Side-chain replacements in a minibinder against a Vibrionaceae helix-turn-helix regulator

Target sequence: MPRSTCNNLHYTFPELTFRQYSILQAYSLGVTQKQIAVVHNITDSTVKEHLQAIRTKLGCHSTSDLRYIFLTRLLSECCYHFSHEK

Starting binder sequence: MSEAKKSAKVVLKKMGEAADIFERAIDKLLSGNPEKREEMMKQIDSFREMMEDFRDSIDELSEDEIYERMSTLLSVIIDLYMELKEEEEEAKQ

Folding the sequences together gives this model.
Amino acid sequence: MPRSTCNNLHYTFPELTFRQYSILQAYSLGVTQKQIAVVHNITDSTVKEHLQAIRTKLGCHSTSDLRYIFLTRLLSECCYHFSHEK
Amino acid sequence: MSEAKKSAKVVLKKMGEAADIFERAIDKLLSGNPEKREEMMKQIDSFREMMEDFRDSIDELSEDEIYERMSTLLSVIIDLYMELKEEEEEAKQ
Repeated sequence: MPRSTCNNLHYTFPELTFRQYSILQAYSLGVTQKQIAVVHNITDSTVKEHLQAIRTKLGCHSTSDLRYIFLTRLLSECCYHFSHEK
Repeated sequence: MSEAKKSAKVVLKKMGEAADIFERAIDKLLSGNPEKREEMMKQIDSFREMMEDFRDSIDELSEDEIYERMSTLLSVIIDLYMELKEEEEEAKQ
């Protein structure tokens, strides 16, 4: 079961709804806004509105910050989990 | 240096730390399954090679290419993480 396990990490972003997490994950992994719109059955402009809401919730000022925050928070959780399982 | 390149160098450092932590977890959790341990260690080695290749290329990549490479690396390391979590759950049985 590849890739479906990424959705199990929603807990690392408790401020986001599941839909917001899914959109952030797809965006951070390089999925285009158009393809995100298709997957979620919404318009391109609605995807932009979701990304703006996510930026607000995460305190981000740019799209580069969104990807950076996703990458670093997810990696920090992965490291934390196995560092404390001694 | 662009914001993407600065971000990439920080992310690569964190990924290296994660790889080190995962190696220790593999040794601990899979000491009784040397075939699986070897398989997962090879995956860590492959991931480190991908990181080094990316690190060597950063100054020549566009911002979009940098995020594409980081996205690929993230996907790989998340798959490794989830596989390790599965082994951890089995070990706790």

The target was a helix-turn-helix transcriptional regulator from Vibrionaceae, possibly a single domain of it, and the binder was a helical protein of 93 residues. The site centred on a largely hydrophobic helical stretch of the target, from Arg67 through Leu71, Leu75 and Cys78 to His81 and Phe82 in the loop beyond, together with Leu9 and Leu29. The starting binder lay against it with helices 1 and 3.

Every structure and every effect on binding described here came from a prediction model, so they are plausible estimates and not measurements. Each candidate was made from the running best and compared with it. Replaced residues always belong to the binder.

1. Leucine in place of Lys14, in helix 1, left the score about the same. The lysine had rested against the target's Leu75, and leucine kept that contact while also reaching the target's Thr72. The aliphatic part of lysine probably already supplied what this patch needed. The starting design remained the running best.

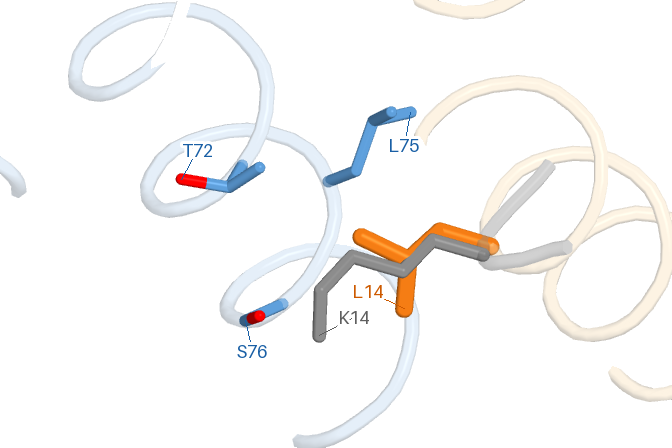
Leucine in place of Lys14 near the target's Thr72, Leu75 and Ser76, with the old side chain gray, the new one orange and target residues blue. Only one of the repeated predictions is pictured each time, with dashes for its possible hydrogen bonds; the text follows the consensus of the predictions, so the two can differ.

2. Serine in place of Ala25, in helix 1, had no appreciable predicted effect. Both small side chains lay against the target's Phe82, and the added hydroxyl made no hydrogen bond to the target. Alanine was retained.

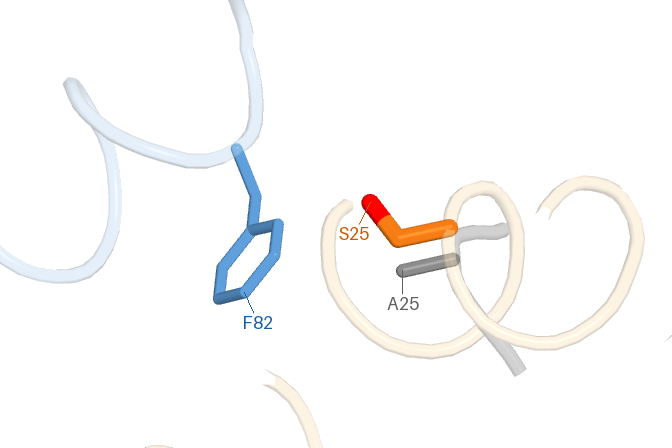
Serine in place of Ala25, beside the target's Phe82.

3. Phenylalanine in place of Tyr81, in helix 3, outperformed the starting design in silico. The ring sat among the same target residues as before: Leu9, Cys78, His81 and Phe82. The tyrosine hydroxyl had formed no hydrogen bond with the target, so its removal may have spared the cost of burying an unpaired polar group. This candidate became the running best.

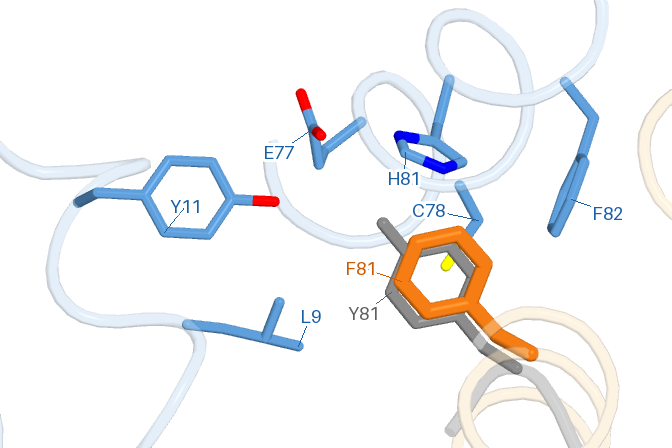
Phenylalanine in place of Tyr81, among the target's Leu9, Cys78, His81 and Phe82.

4. Methionine in place of the new Phe81 was predicted to diminish binding greatly. The model could no longer position the binder with confidence, so no new contacts could be described. Methionine is hydrophobic but flexible, which suggested that the pocket at the target's Leu9, Cys78, His81 and Phe82 depended on a flat, rigid ring. Phenylalanine stayed.

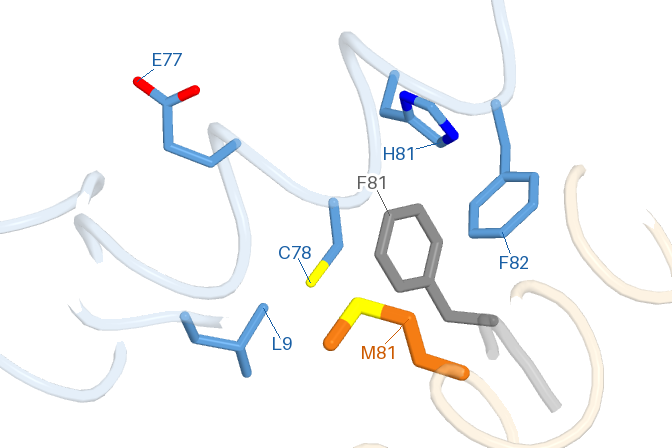
Methionine in place of Phe81, with the target's Leu9, Cys78, His81 and Phe82.

5. With lysine in place of Phe22 in helix 1 and glutamine in place of Glu88 in helix 3, the modelled interface deteriorated sharply. No reliable binding arrangement emerged. Phe22 had packed against the target's Cys78 and Phe82, and Glu88 had hydrogen-bonded to the target's His81. A charge in that hydrophobic patch was a plausible cause, but the two effects could not be separated. Neither replacement was kept.

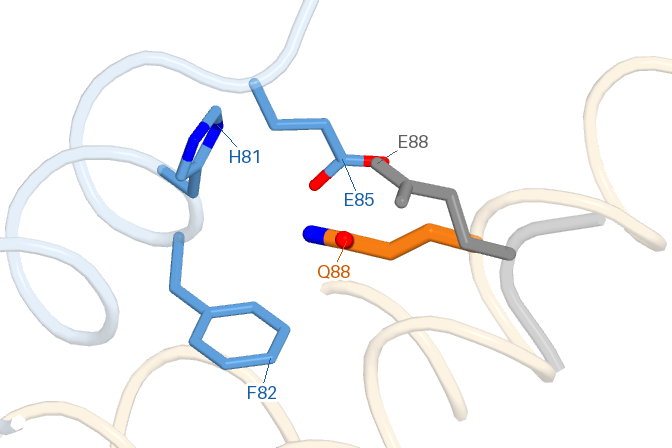
Glutamine in place of Glu88, near the target's His81, Phe82 and Glu85.

6. Arginine in place of Glu68, in helix 3, made little difference to the score. Neither residue touched the target consistently, which probably explained why a reversal of charge was tolerated. The running best was unchanged.

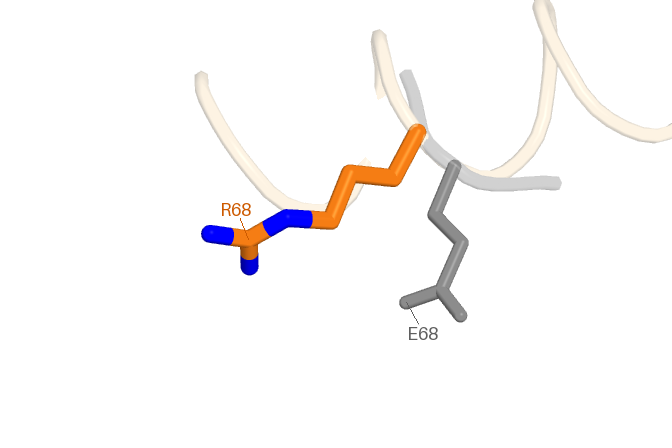
Arginine in place of Glu68, with no target residue close enough to be drawn.

7. Tryptophan in place of Phe22, together with tyrosine in place of Asp79 in helix 3, performed about as well as the running best in silico. Tryptophan preserved the packing on the target's Cys78 and Phe82 and added a hydrogen bond to the backbone of that cysteine. Tyrosine gave up the aspartate's salt bridge to the target's Arg3 and found no steady partner. Gain and loss may have cancelled, or both may have been small. The pair was not adopted.

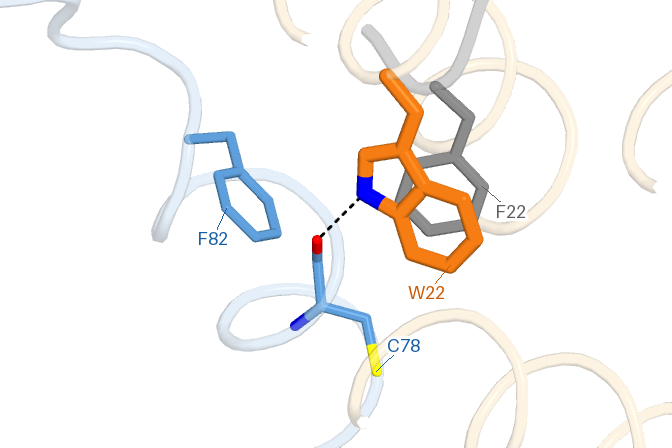
Tryptophan in place of Phe22, beside the target's Cys78 and Phe82.

8. The predicted effect of tyrosine in place of Lys14 was negative. Like leucine earlier, it touched the target's Thr72 as well as Leu75, but the binder's Tyr67 and Ile78 lost contact with the target's Leu71 and Leu9, respectively. Since lysine and leucine were both accommodated, the bulky ring may have disturbed the seating of the binder. Lysine was retained.

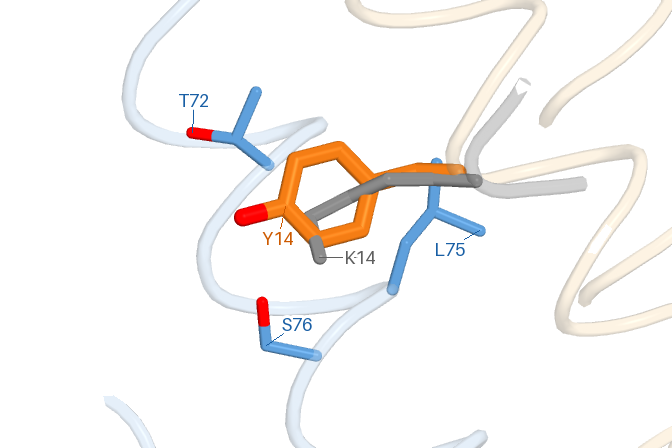
Tyrosine in place of Lys14, near the target's Thr72, Leu75 and Ser76.

9. The candidate with leucine in place of Ala25 and asparagine in place of Tyr67, in helix 3, was far inferior by the score. Its placement on the target was uncertain. Leucine may have crowded the target's Phe82, where alanine and serine had fitted, while asparagine removed a ring that had lain against the target's Arg67 and Leu71. Either or both could have been responsible, and both were discarded.

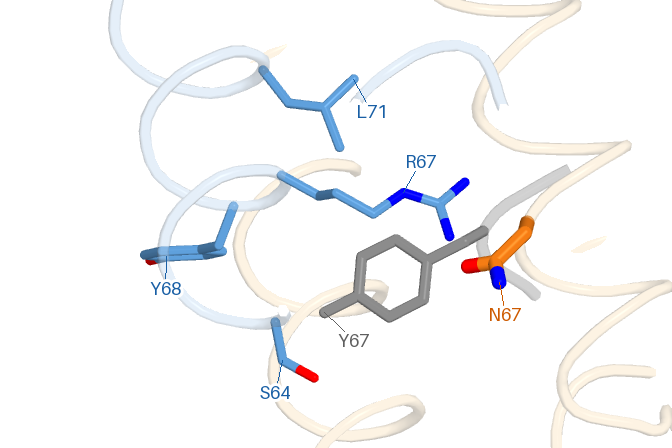
Asparagine in place of Tyr67, with the variant laid onto the earlier design's pose near the target's Arg67, Tyr68 and Leu71.

10. Isoleucine in place of Asp79 and proline in place of Leu84, both in helix 3, underperformed severely in silico. The model found no convincing complex. Asp79 had paired with the target's Arg3, and Leu84 had packed on the target's Phe82. Proline was the likelier cause, because it interrupts helical hydrogen bonding and because the salt bridge had been lost without net harm in candidate 7, but it was not tested alone. The running best stood.

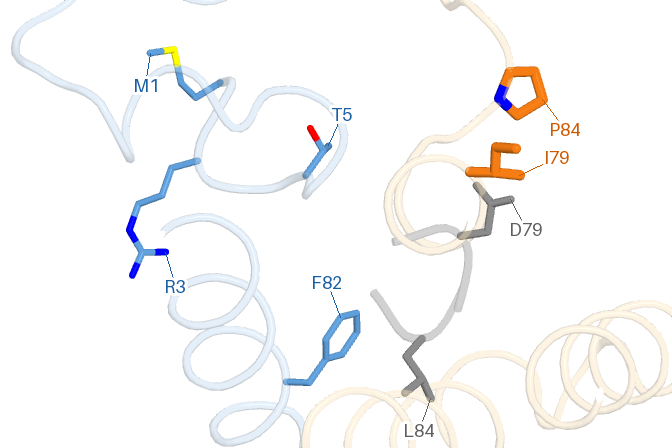
Isoleucine in place of Asp79 and proline in place of Leu84, with the target's Arg3, Thr5 and Phe82.

11. Aspartate in place of Tyr67 was predicted to diminish binding. It formed a salt bridge with the target's Arg67 but lost the tyrosine's contact with the target's Leu71, and the binder's Met70 and Leu74 lost packing on the target's Leu71 and Leu75, respectively. An exposed ion pair was apparently a poor exchange for hydrophobic contact, and tyrosine stayed.

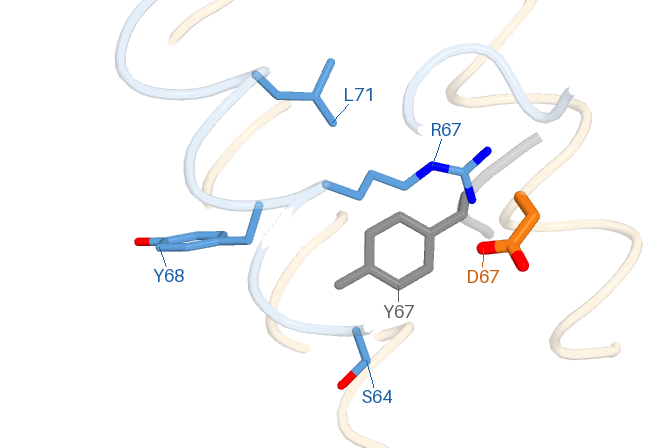
Aspartate in place of Tyr67, near the target's Arg67, Tyr68 and Leu71.

12. Glutamine in place of Phe81 was inferior by the score. As with methionine, the binder's position became unreliable. A flexible polar amide was presumably unable to stand in for the ring between the target's Leu9, Cys78, His81 and Phe82, and it was not kept.

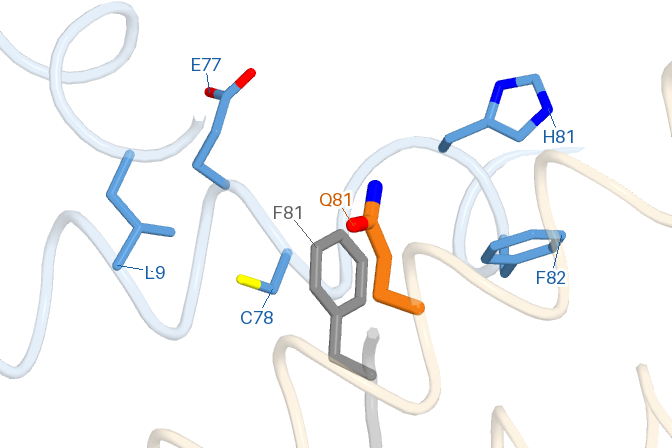
Glutamine in place of Phe81, with the target's Leu9, Cys78, His81 and Phe82.

13. With leucine in place of Val11 and alanine in place of Ile21, both in helix 1, the modelled interface improved greatly. Valine had packed on the target's Tyr68, whereas leucine only grazed the target's Leu71 and Leu75. Alanine kept the isoleucine's contact with the target's Cys79 but not with Phe82. Elsewhere, the binder's Ala18 came to rest on the target's Cys78 and Cys79, and the binder's Glu3 formed a salt bridge with the target's Arg67, while the binder's Tyr67 left that arginine. The smaller residue at 21 may have let helix 1 settle closer, although neither replacement could be credited alone. Both were carried into the new running best.

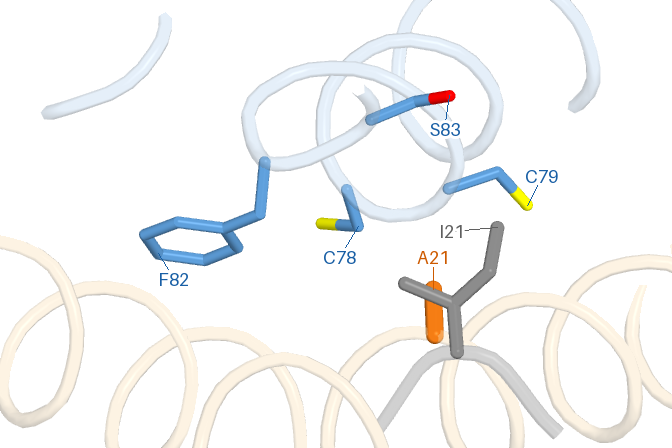
Alanine in place of Ile21, near the target's Cys78, Cys79 and Phe82.

14. Isoleucine in place of Met82, in helix 3, had a strongly negative predicted effect. Methionine had packed on the target's Asn8, while isoleucine merely brushed the target's Thr5. The binder's Glu3 also lost its salt bridge to the target's Arg67, suggesting a shift of the whole binder. The shorter, branched side chain perhaps lacked the necessary reach, and methionine was retained.

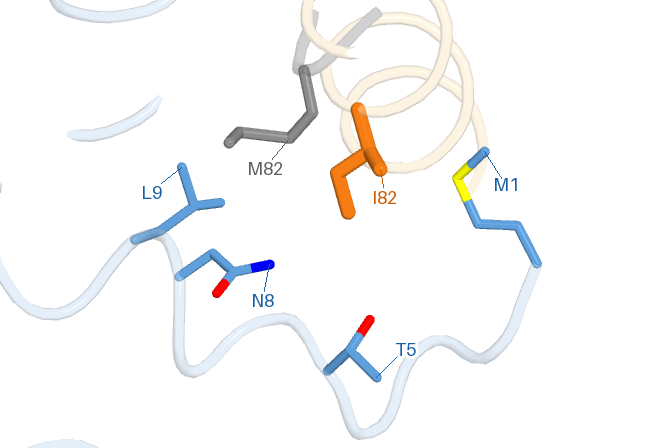
Isoleucine in place of Met82, near the target's Thr5, Asn8 and Leu9.

15. Alanine in place of Lys85 and lysine in place of Glu88, both in helix 3, were together predicted to diminish binding greatly. No dependable complex was obtained. Lys85 had hydrogen-bonded to the target's Tyr11, and Glu88 to the target's His81. Alanine cannot make such a side-chain bond and lysine cannot accept one, so the end of the helix may have lost its polar anchorage. The individual contributions were unresolved, and the pair was dropped.

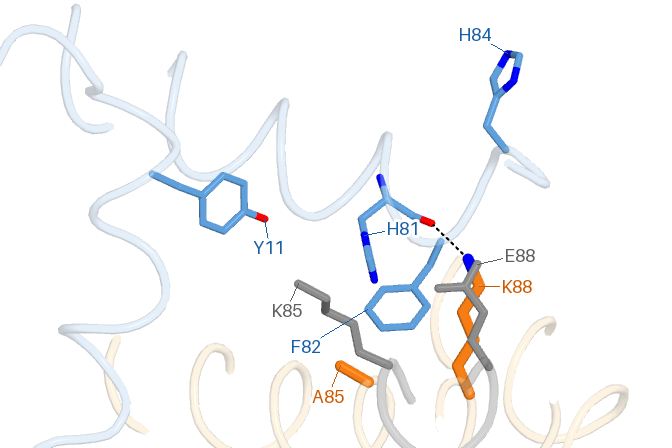
Alanine in place of Lys85 and lysine in place of Glu88, with the target's Tyr11, His81 and Phe82.

16. Leucine in place of Lys14, now on the newer running best, left the score essentially level. Here the lysine had packed on the target's Leu75 and hydrogen-bonded to its Ser76. Leucine traded the serine for contact with the target's Thr72, apparently an even exchange. Lysine stayed.

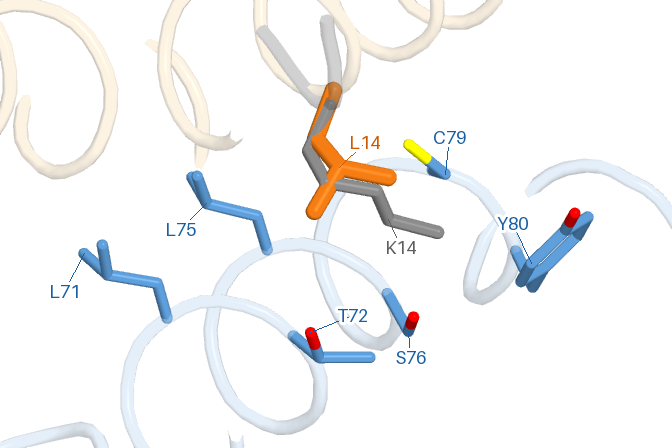
Leucine in place of Lys14, near the target's Thr72, Leu75 and Ser76.

17. Glutamine in place of Glu52 in helix 2, combined with alanine in place of Leu74 in helix 3, underperformed in silico. Position 52 had no steady contact with the target in either form. The binder's Leu74 had been packed among the target's Cys6, Leu29, Leu74 and Leu75, whereas alanine made only glancing contacts. An underfilled hydrophobic centre was the probable explanation, though that replacement was not isolated. Neither was kept.

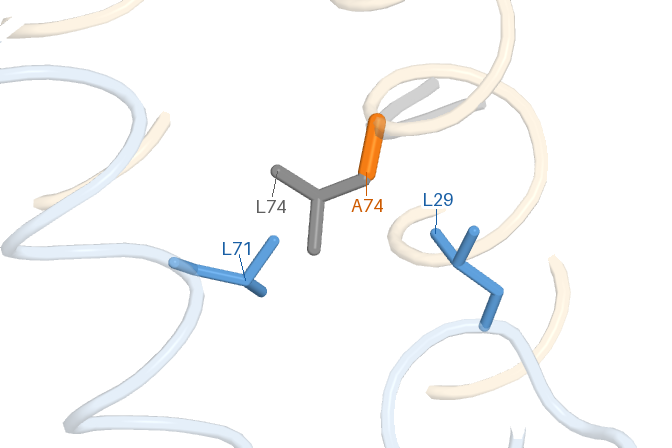
Alanine in place of Leu74, with the old binder laid onto the new pose beside the target's Leu29 and Leu71.

18. The modelled interface deteriorated markedly with glutamine in place of Tyr67 and asparagine in place of Met70, both in helix 3. The original residues had together covered the target's Leu29, with the tyrosine also touching the target's Gly30. The two amides left that patch and scarcely reached the target's Arg67 and Leu71. Polar groups presumably suited the leucine surface poorly, though the loss could not be apportioned between them. The running best was unchanged.

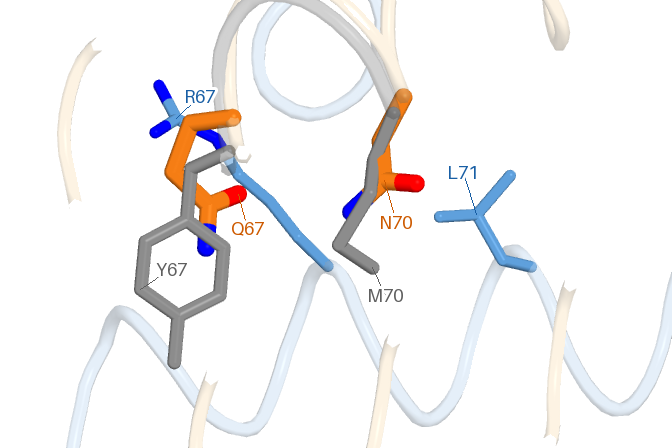
Glutamine in place of Tyr67 and asparagine in place of Met70, with the old binder laid onto the new pose near the target's Arg67 and Leu71.

19. Glutamine in place of both Ser7 in helix 1 and Ser71 in helix 3 was far inferior by the score. The serines had made only faint contacts, whereas the glutamines packed on the target's Tyr68 and Leu29, respectively. However, the binder's Tyr67 came away from the target's Leu29, and the salt bridge from the binder's Glu3 to the target's Arg67 disappeared. One or both longer side chains may have pushed the binder out of position. Both serines were retained.

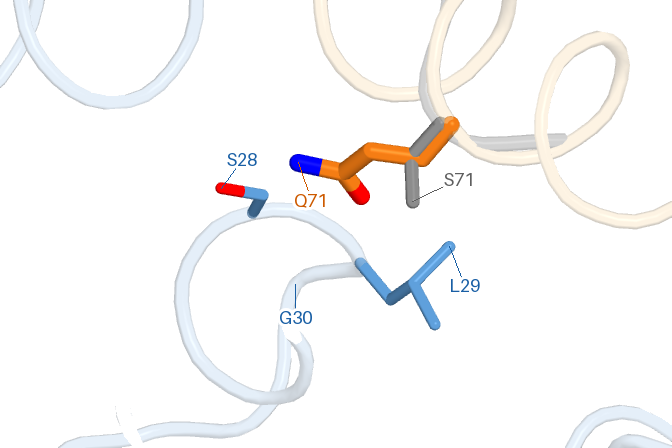
Glutamine in place of Ser71, with the old binder laid onto the new pose near the target's Ser28, Leu29 and Gly30.

The overall best was candidate 13, which carried leucine in place of Val11, alanine in place of Ile21 and phenylalanine in place of Tyr81. It was far superior to the starting design by the score, and its interface was predicted with confidence.

Final binder sequence: MSEAKKSAKVLLKKMGEAADAFERAIDKLLSGNPEKREEMMKQIDSFREMMEDFRDSIDELSEDEIYERMSTLLSVIIDLFMELKEEEEEAKQ

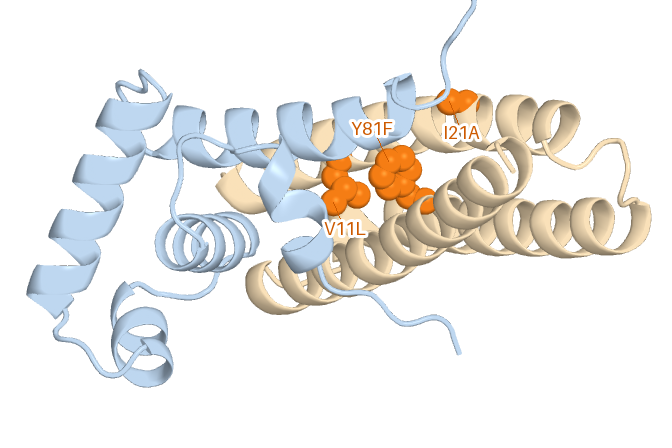
The whole final complex, with the target pale blue, the binder pale orange and the side chains that differ from the start as orange spheres.

The predictions favored a closely fitted hydrophobic interface with polar contacts at its edges. The clearest preference was for an aromatic ring at binder position 81, ideally phenylalanine, against the target's Leu9, Cys78, His81 and Phe82. Methionine was preferred to isoleucine at 82, and tyrosine to aspartate at 67. Paired replacements pointed, less firmly, to an aromatic residue at 22, to large hydrophobic side chains at 70 and 74 over the target's Leu29, and to keeping Lys85 and Glu88 for the target's Tyr11 and His81. Alanine at 21 was favored in combination with leucine at 11, and small residues appeared safest at 7, 25 and 71. Position 14 accepted lysine or leucine, and position 68 either charge.

The predictions argued against tyrosine at 14, flexible side chains at 81, charges or amides in the hydrophobic patches, and probably proline within helix 3. A new contact or salt bridge brought no predicted benefit when it came at the expense of the surrounding packing.